Fitting a minibinder to a phage ABA sandwich domain

How do you cover exposed greasy side chains while accommodating the charges right beside them? That is the problem posed by this site on the phage ABA sandwich domain-containing protein from Rhizobium leguminosarum, where strands and loops mix aromatic and aliphatic groups with acids and arginines.

The target sequence is: MTLSELIEALENATRPDREIDAQIWLLLTEGATRSTSHIVSATNAWPHFDIDETRDSSGRLITVPAYTASVDAAMDLAVAKVDDGATDIEVAYRSVDGNPHGRAEICGPTVFGMAKSKTPAMALVLATLKAIQAKLADAALRDQGTAPQEPRP

The starting binder, 90 residues long, is: MSSSYASGIIFKPAAREAFVRNLAAVVRADTGIDSLAERKRLALDPGNEERYFRLLAADFKRHHPGLSKARVEEIARDGHLAALEEIRAQ

The two are predicted to dock like this:
């Protein structure tokens, strides 16, 4: 899943989502892999079923952090991926007429991301992904300034 | 810090339902309680979590004899947690 596809999926999500958490891990963790195993039951008490597994670079089955459900996990992600030593990271919880939502903003000299979502954790993850996207876009523009742009007619 | 549960294994709906069903069956075998609602309540009790994981893992191993003990524990640990999550959503 691409960064853009992941941002879109999170923007459309209405609650914390374990598949989104796994895709964040896979995108942002070097050497992480995902595989499908087919589990065959010896009896009718269990169906045959497939499982999707996330492993680290050592092949160890890992517990994917609950990024979209946990502000702590979301903050650890933001600090690890976008903090450059001069970055402000803010997350807010608001409740309006019993309808809670979250807001997050990441701002620094080389990074910016802002998002609203159903929960503070989801908002912080979304802001983090947008900040990474913006940082990659800025890096591409810097490199493009020294390289050919479009094919010349 | 103690994190919210997260798993590297993703179970499709049929597998999650199978874990819910067999967790409830393990609770029934352990307690003799027939009420599904009460068995789900007991399964959700944090004081019972390790006990019912171990009983569910044993049941999973019995029905999947080709899987190693370590593999059974990987799958059943995450399957147990997925079942609890499914029950809470009901």
């Amino acid at each position: 899943m691409t960064l853009s596809e992941l941002i879109e999926a999170l923007e459309n999500a209405t609650r914390p989502d374990r598949e989104i958490d796994a895709q964040i891990w896979l995108l942002l963790t070097e050497g992480a892999t995902r595989s499908t195993s087919h589990i065959v039951s010896a009896t009718n008490a269990w169906p045959h079923f497939d499982i999707d597994e996330t492993r680290d670079s050592s092949g160890r089955l890992i517990t994917v952090p609950a990024y979209t459900a946990s502000v702590d996990a979301a903050m650890d992600l933001a600090v690890a991926k976008v903090d450059d030593g001069a970055t402000d990271i803010e997350v807010a919880y608001r409740s309006v007429d019993g309808n809670p939502h979250g807001r997050a903003e990441i701002c620094g000299p080389t990074v910016f991301g802002m998002a609203k979502s159903k929960t503070p954790a989801m908002a912080l993850v979304l802001a983090t992904l947008k900040a990474i996207q913006a940082k990659l876009a800025d890096a591409a523009l810097r490199d493009q300034g020294t390289a050919p742009q479009e094919p010349r007619p | 810090m103690s994190s919210s549960y997260a798993s590297g294994i993703i179970f499709k709906p049929a597998a999650r339902e199978a874990f819910v069903r067999n967790l409830a069956a393990v609770v029934r075998a352990d307690t003799g309680i027939d009420s599904l609602a009460e068995r789900k309540r007991l399964a959700l009790d944090p004081g019972n979590e390790e006990r019912y994981f171990r009983l569910l893992a044993a049941d999973f191993k019995r029905h999947h004899p080709g899987l190693s003990k370590a593999r059974v524990e990987e799958i059943a640990r995450d399957g147990h947690l997925a079942a609890l999550e499914e029950i809470r959503a009901q």

All structures and binding effects here are computed and scored by a model, not measured. Each round alters the baseline, meaning the best design so far, and every replacement is in the binder.

What does p.Ile9Leu do in the binder's N-terminal loop? It is predicted to be harmless, with no real gain. Both isomers rest against target Ile51, Glu53 and Leu61, suggesting that this patch accepts either branching pattern. Ile9 stays.

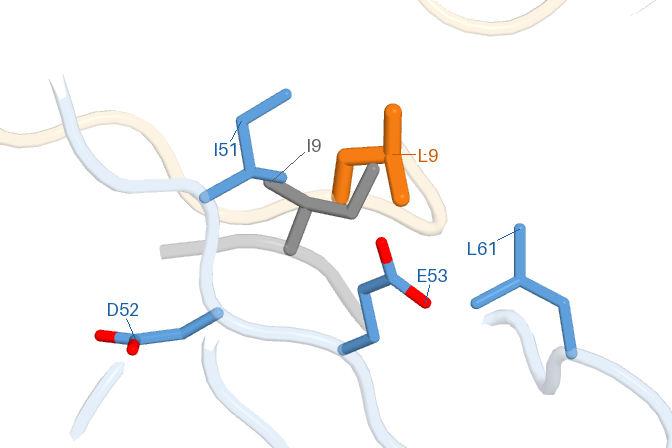
Binder p.Ile9Leu, with the old side chain gray, the new one orange, and target Ile51, Asp52, Glu53 and Leu61 blue. Here and below, any dashes link polar atoms that lie close in one sampled model; a bond that most other predictions lack is treated as absent in the text.

How about p.Ile10Asp in that loop, with p.Asn22Met in helix 1? The pair scores above the baseline and replaces it. Ile10 merely leans on target Arg18, whereas Asp10 forms salt bridges to Arg18 and Arg34, keeping the backbone hydrogen bond to target Asp52. Met22 stays against target Trp46 but gives up a hydrogen bond to the Ala45 backbone. Charge pairing is a plausible reason for the gain, though neither replacement is isolated.

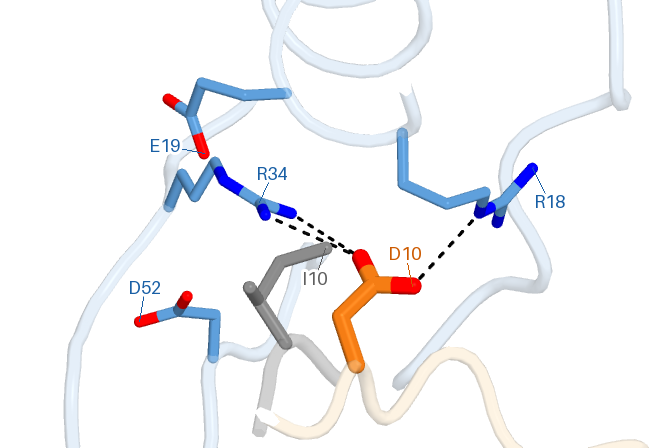
Binder p.Ile10Asp beside target Arg18, Arg34 and Asp52.

What happens when p.Gly8Ala adds a methyl group to the loop? Predicted affinity is higher, and Ala8 is kept. Glycine's backbone hydrogen bond to target Ile62 gives way to packing against target Leu61. That nonpolar contact, perhaps with a stiffer loop, may outweigh the lost bond.

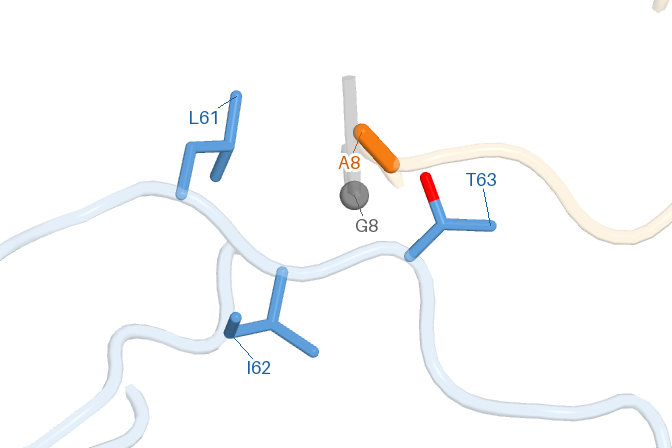
Binder p.Gly8Ala beside target Leu61, Ile62 and Thr63.

How does p.Ala14Leu fare in helix 1? It scores far below the baseline and is dropped. Ala14 has no lasting contact with the target, and the variant cannot be placed reliably, so contacts offer no explanation.

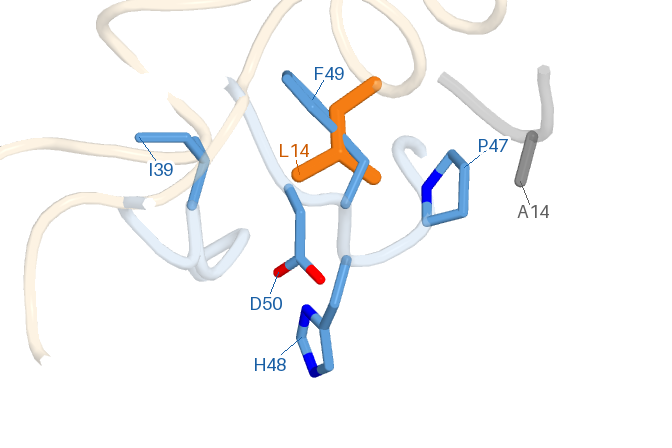
Binder p.Ala14Leu, overlaid on the earlier design's pose, near target Pro47, His48 and Phe49.

What comes of combining p.Asp10Asn and p.Met22Trp? Predicted affinity is much lower, so neither stays. Neutral Asn10 retains the backbone bond to target Asp52 but loses both salt bridges, while Trp22 touches target Trp46 as methionine does. Binder His63 also loses some contacts. The missing charge is a likely factor, but the bulky indole could contribute.

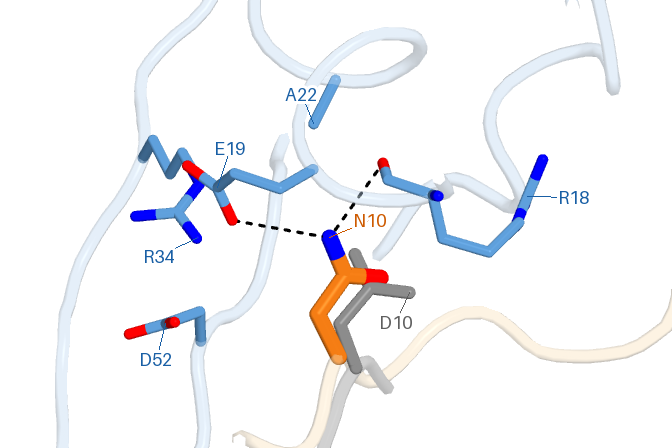
Binder p.Asp10Asn beside target Arg18, Arg34 and Asp52.

Does p.Ala6Leu, earlier in the loop, make a difference? It scores about level, leaving the baseline unchanged. Alanine only grazes the target, while leucine reaches its Thr63, Pro65 and Ala66. Extra contact alone brings no evident benefit.

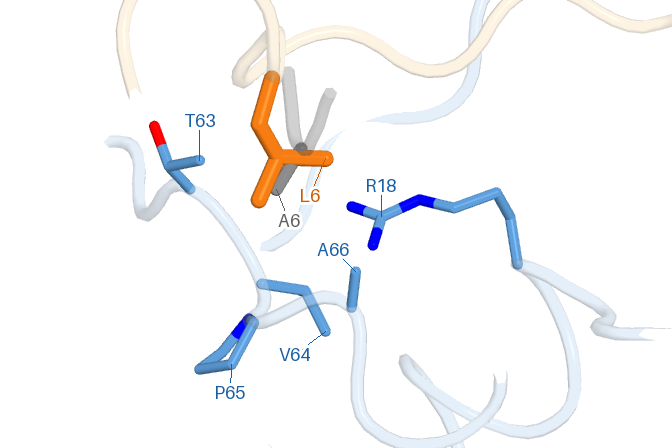
Binder p.Ala6Leu beside target Thr63, Pro65 and Ala66.

What if p.Ala6Leu comes with p.Arg71Leu in helix 4? This pair is inferior by the score and is set aside. Leu6 again gains packing, but Leu71 loses arginine's salt bridge to target Glu53 and finds no stable partner. Since Leu6 alone is neutral, the lost bridge is the likelier cause.

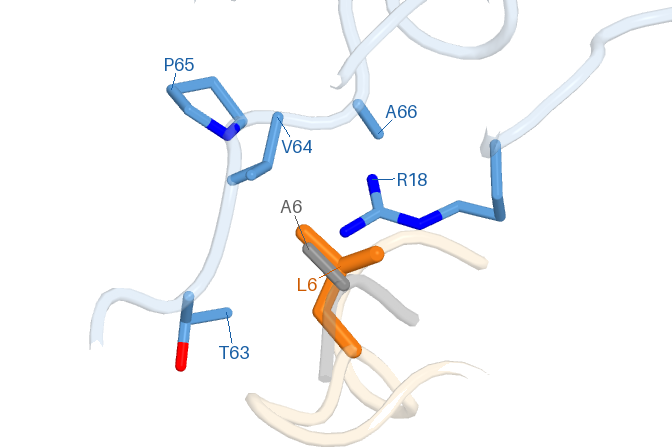
Binder p.Ala6Leu near target Arg18, Thr63, Pro65 and Ala66.

And p.Ala6Leu with p.Ala24Leu in helix 1? The combination is superior by the score, and both join the baseline. Leu6 settles against target Arg18, Thr63 and Ala66, while position 24 has no consistent target contact before or after. The comparison with Leu6 alone points to Leu24, by itself or in concert. Contacts do not explain this, though an effect on the binder's fold is possible.

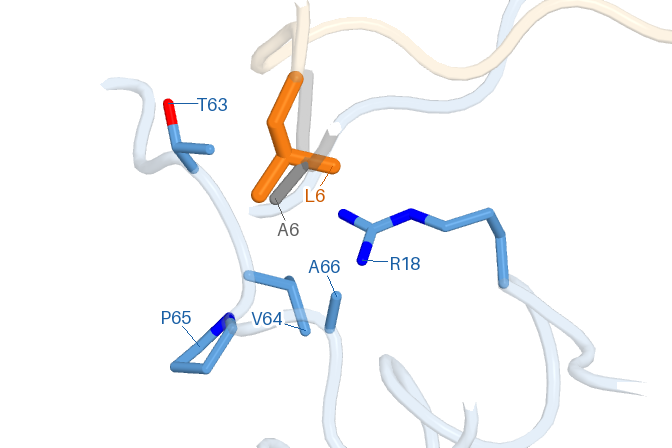
Binder p.Ala6Leu with target Arg18, Thr63 and Ala66.

How does an aromatic ring do there, through p.Leu6Phe? It is predicted to be harmful, so Leu6 remains. Phenylalanine gives up leucine's packing and only brushes target Thr63. The rigid ring presumably fits this surface less well.

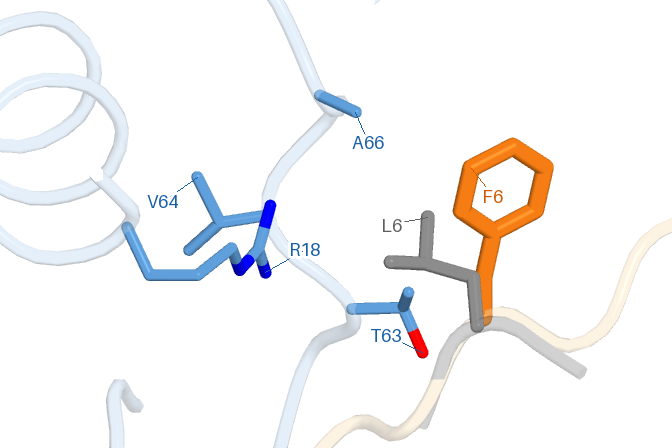
Binder p.Leu6Phe beside target Arg18, Thr63 and Ala66.

What does p.Glu74Trp do in helix 4? Predicted affinity is far lower, and Glu74 stays. Glutamate lies against target Leu61, albeit near the like charge of target Glu53. Tryptophan removes that possible repulsion but holds no steady contact, and neighbouring binder Ile75 loses target Ile39. Disturbed packing may account for the drop.

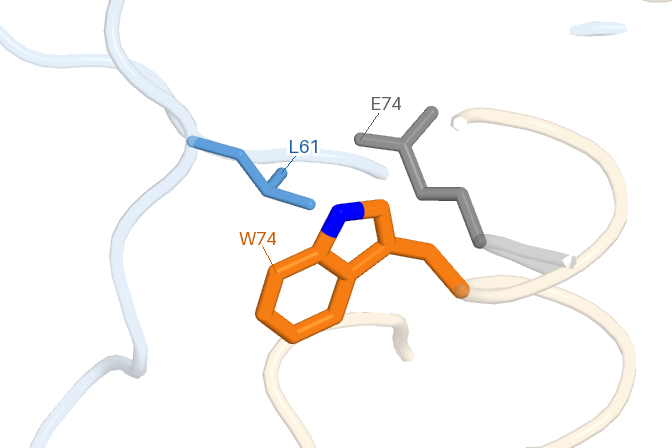
Binder p.Glu74Trp near target Leu61.

What follows from p.Asp10Ile plus p.His63Asn in helix 3? The variant scores below the baseline and is discarded. Ile10 trades both salt bridges for simple contact with target Arg18. Asn63 keeps hydrogen bonds to target Ala42 and Thr43 and still touches Trp46, but loses histidine's bond to Ser41 and its packing against Thr43 and Ala45. Either replacement could be responsible.

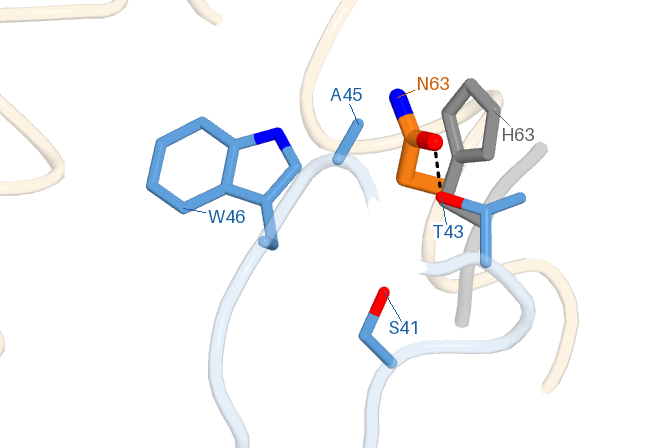
Binder p.His63Asn beside target Ser41, Thr43, Ala45 and Trp46.

How does p.His63Asn fare alongside p.Ala8Gly? This round is predicted to be very harmful, and the baseline stands. Gly8 only skims target Leu61 and Thr63, where alanine nestles. Asn63 preserves histidine's hydrogen bonds this time, yet again covers less of the target loop. Thinner packing at both sites may be the cost, with their shares unknown.

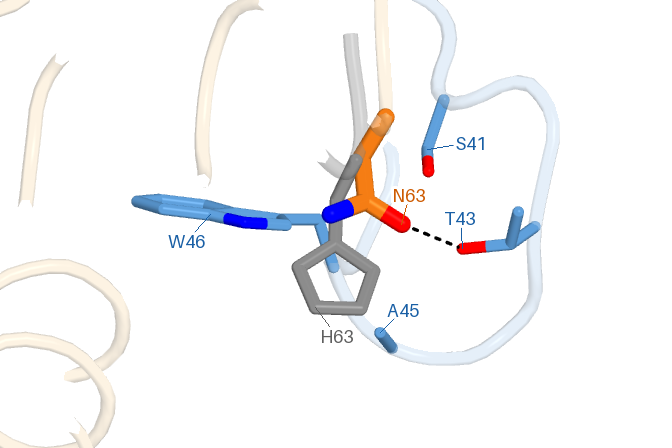
Binder p.His63Asn with target Ser41, Thr43, Ala45 and Trp46.

What about two loop replacements, p.Leu6Ile and p.Asp10Tyr? They are far inferior by the score, and neither is kept. Of leucine's partners, Ile6 retains only target Thr63. Tyr10 lies against target Arg18, Glu19 and Asp52 but cannot form aspartate's salt bridges, and binder Lys12 loses its bridge to Asp52. Aromatic contact may be a poor substitute for charge here, although Ile6 could also matter.

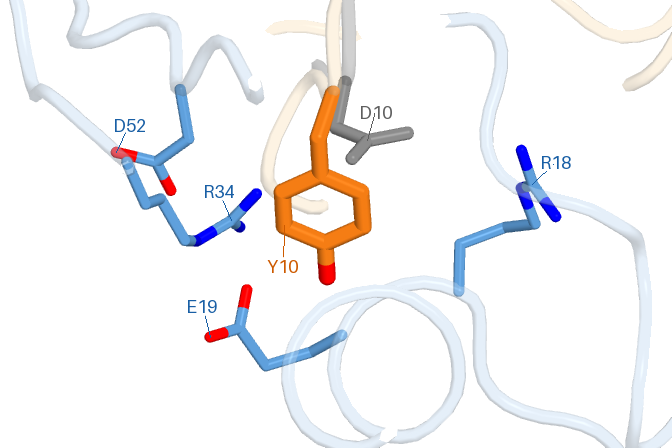
Binder p.Asp10Tyr beside target Arg18, Glu19, Arg34 and Asp52.

What does p.Ala14Leu do now, paired with p.Asp78Asn in helix 4? Together they are predicted to be helpful, and they become the baseline. Neither old residue engages the target consistently, whereas Leu14 meets target Pro47 and Asn78 just brushes target Leu61. Leu14 alone scores far below an earlier baseline, so its effect may depend on Asn78 or on the intervening Leu6 and Leu24.

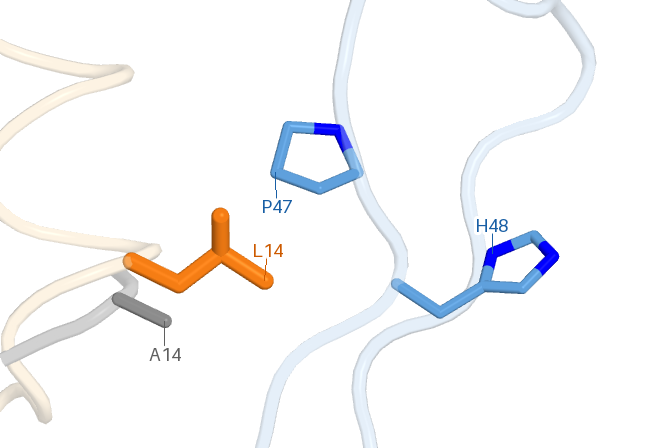
Binder p.Ala14Leu beside target Pro47 and His48.

What happens when p.Glu74Arg reverses a charge? It scores far below the baseline and is rejected. In this baseline Glu74 forms a salt bridge to target Arg55. Arginine keeps the contact with target Leu61 but puts a positive charge beside Arg55, probably turning attraction into repulsion. With the tryptophan result, this suggests that an acid suits the position.

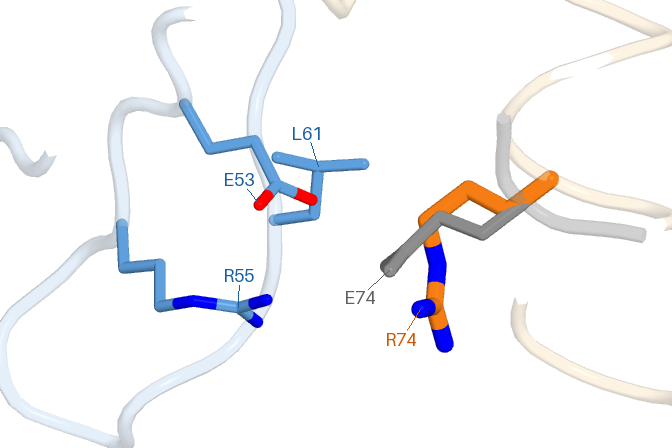
Binder p.Glu74Arg beside target Glu53, Arg55 and Leu61.

The best design carries p.Ala6Leu, p.Gly8Ala, p.Ile10Asp, p.Ala14Leu, p.Asn22Met, p.Ala24Leu and p.Asp78Asn. It scores far above the start, and its interface is modelled with confidence.

Its sequence is: MSSSYLSAIDFKPLAREAFVRMLLAVVRADTGIDSLAERKRLALDPGNEERYFRLLAADFKRHHPGLSKARVEEIARNGHLAALEEIRAQ

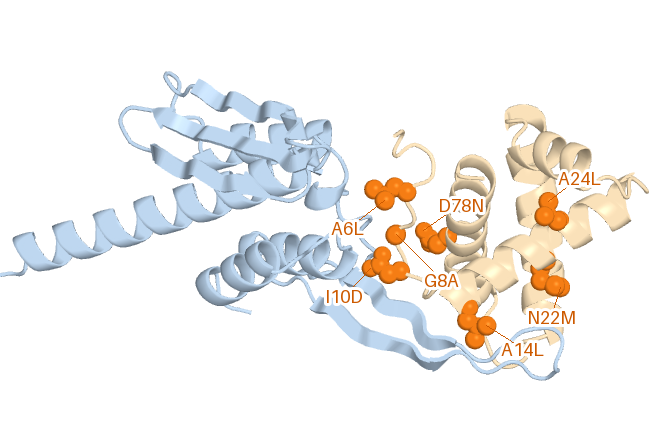
The final complex, with the target pale blue, the binder pale orange, and side chains that differ from the start as orange spheres.

So what does this target want? The predictions favor a nonpolar centre bordered by matched charges. Binder Phe11, Phe19, Met22, Leu56 and Phe60 together cover target Trp46, Phe49 and Ile51, though most of that cluster goes untested. Around it, the favored designs place Asp10 against target Arg18 and Arg34, Arg71 against target Glu53, and Glu74 near target Arg55. They also keep His63, which both packs and hydrogen bonds along the target's Ser41 to Trp46 loop. The evidence for positions 10 and 63 comes only from paired replacements.

In the binder's N-terminal loop, the predictions favor alanine over glycine at 8, either isoleucine or leucine at 9, and leucine over phenylalanine at 6. They argue against trading charge pairs for hydrophobic bulk, against arginine or tryptophan at 74, and against assuming that Leu14 will suit a different background.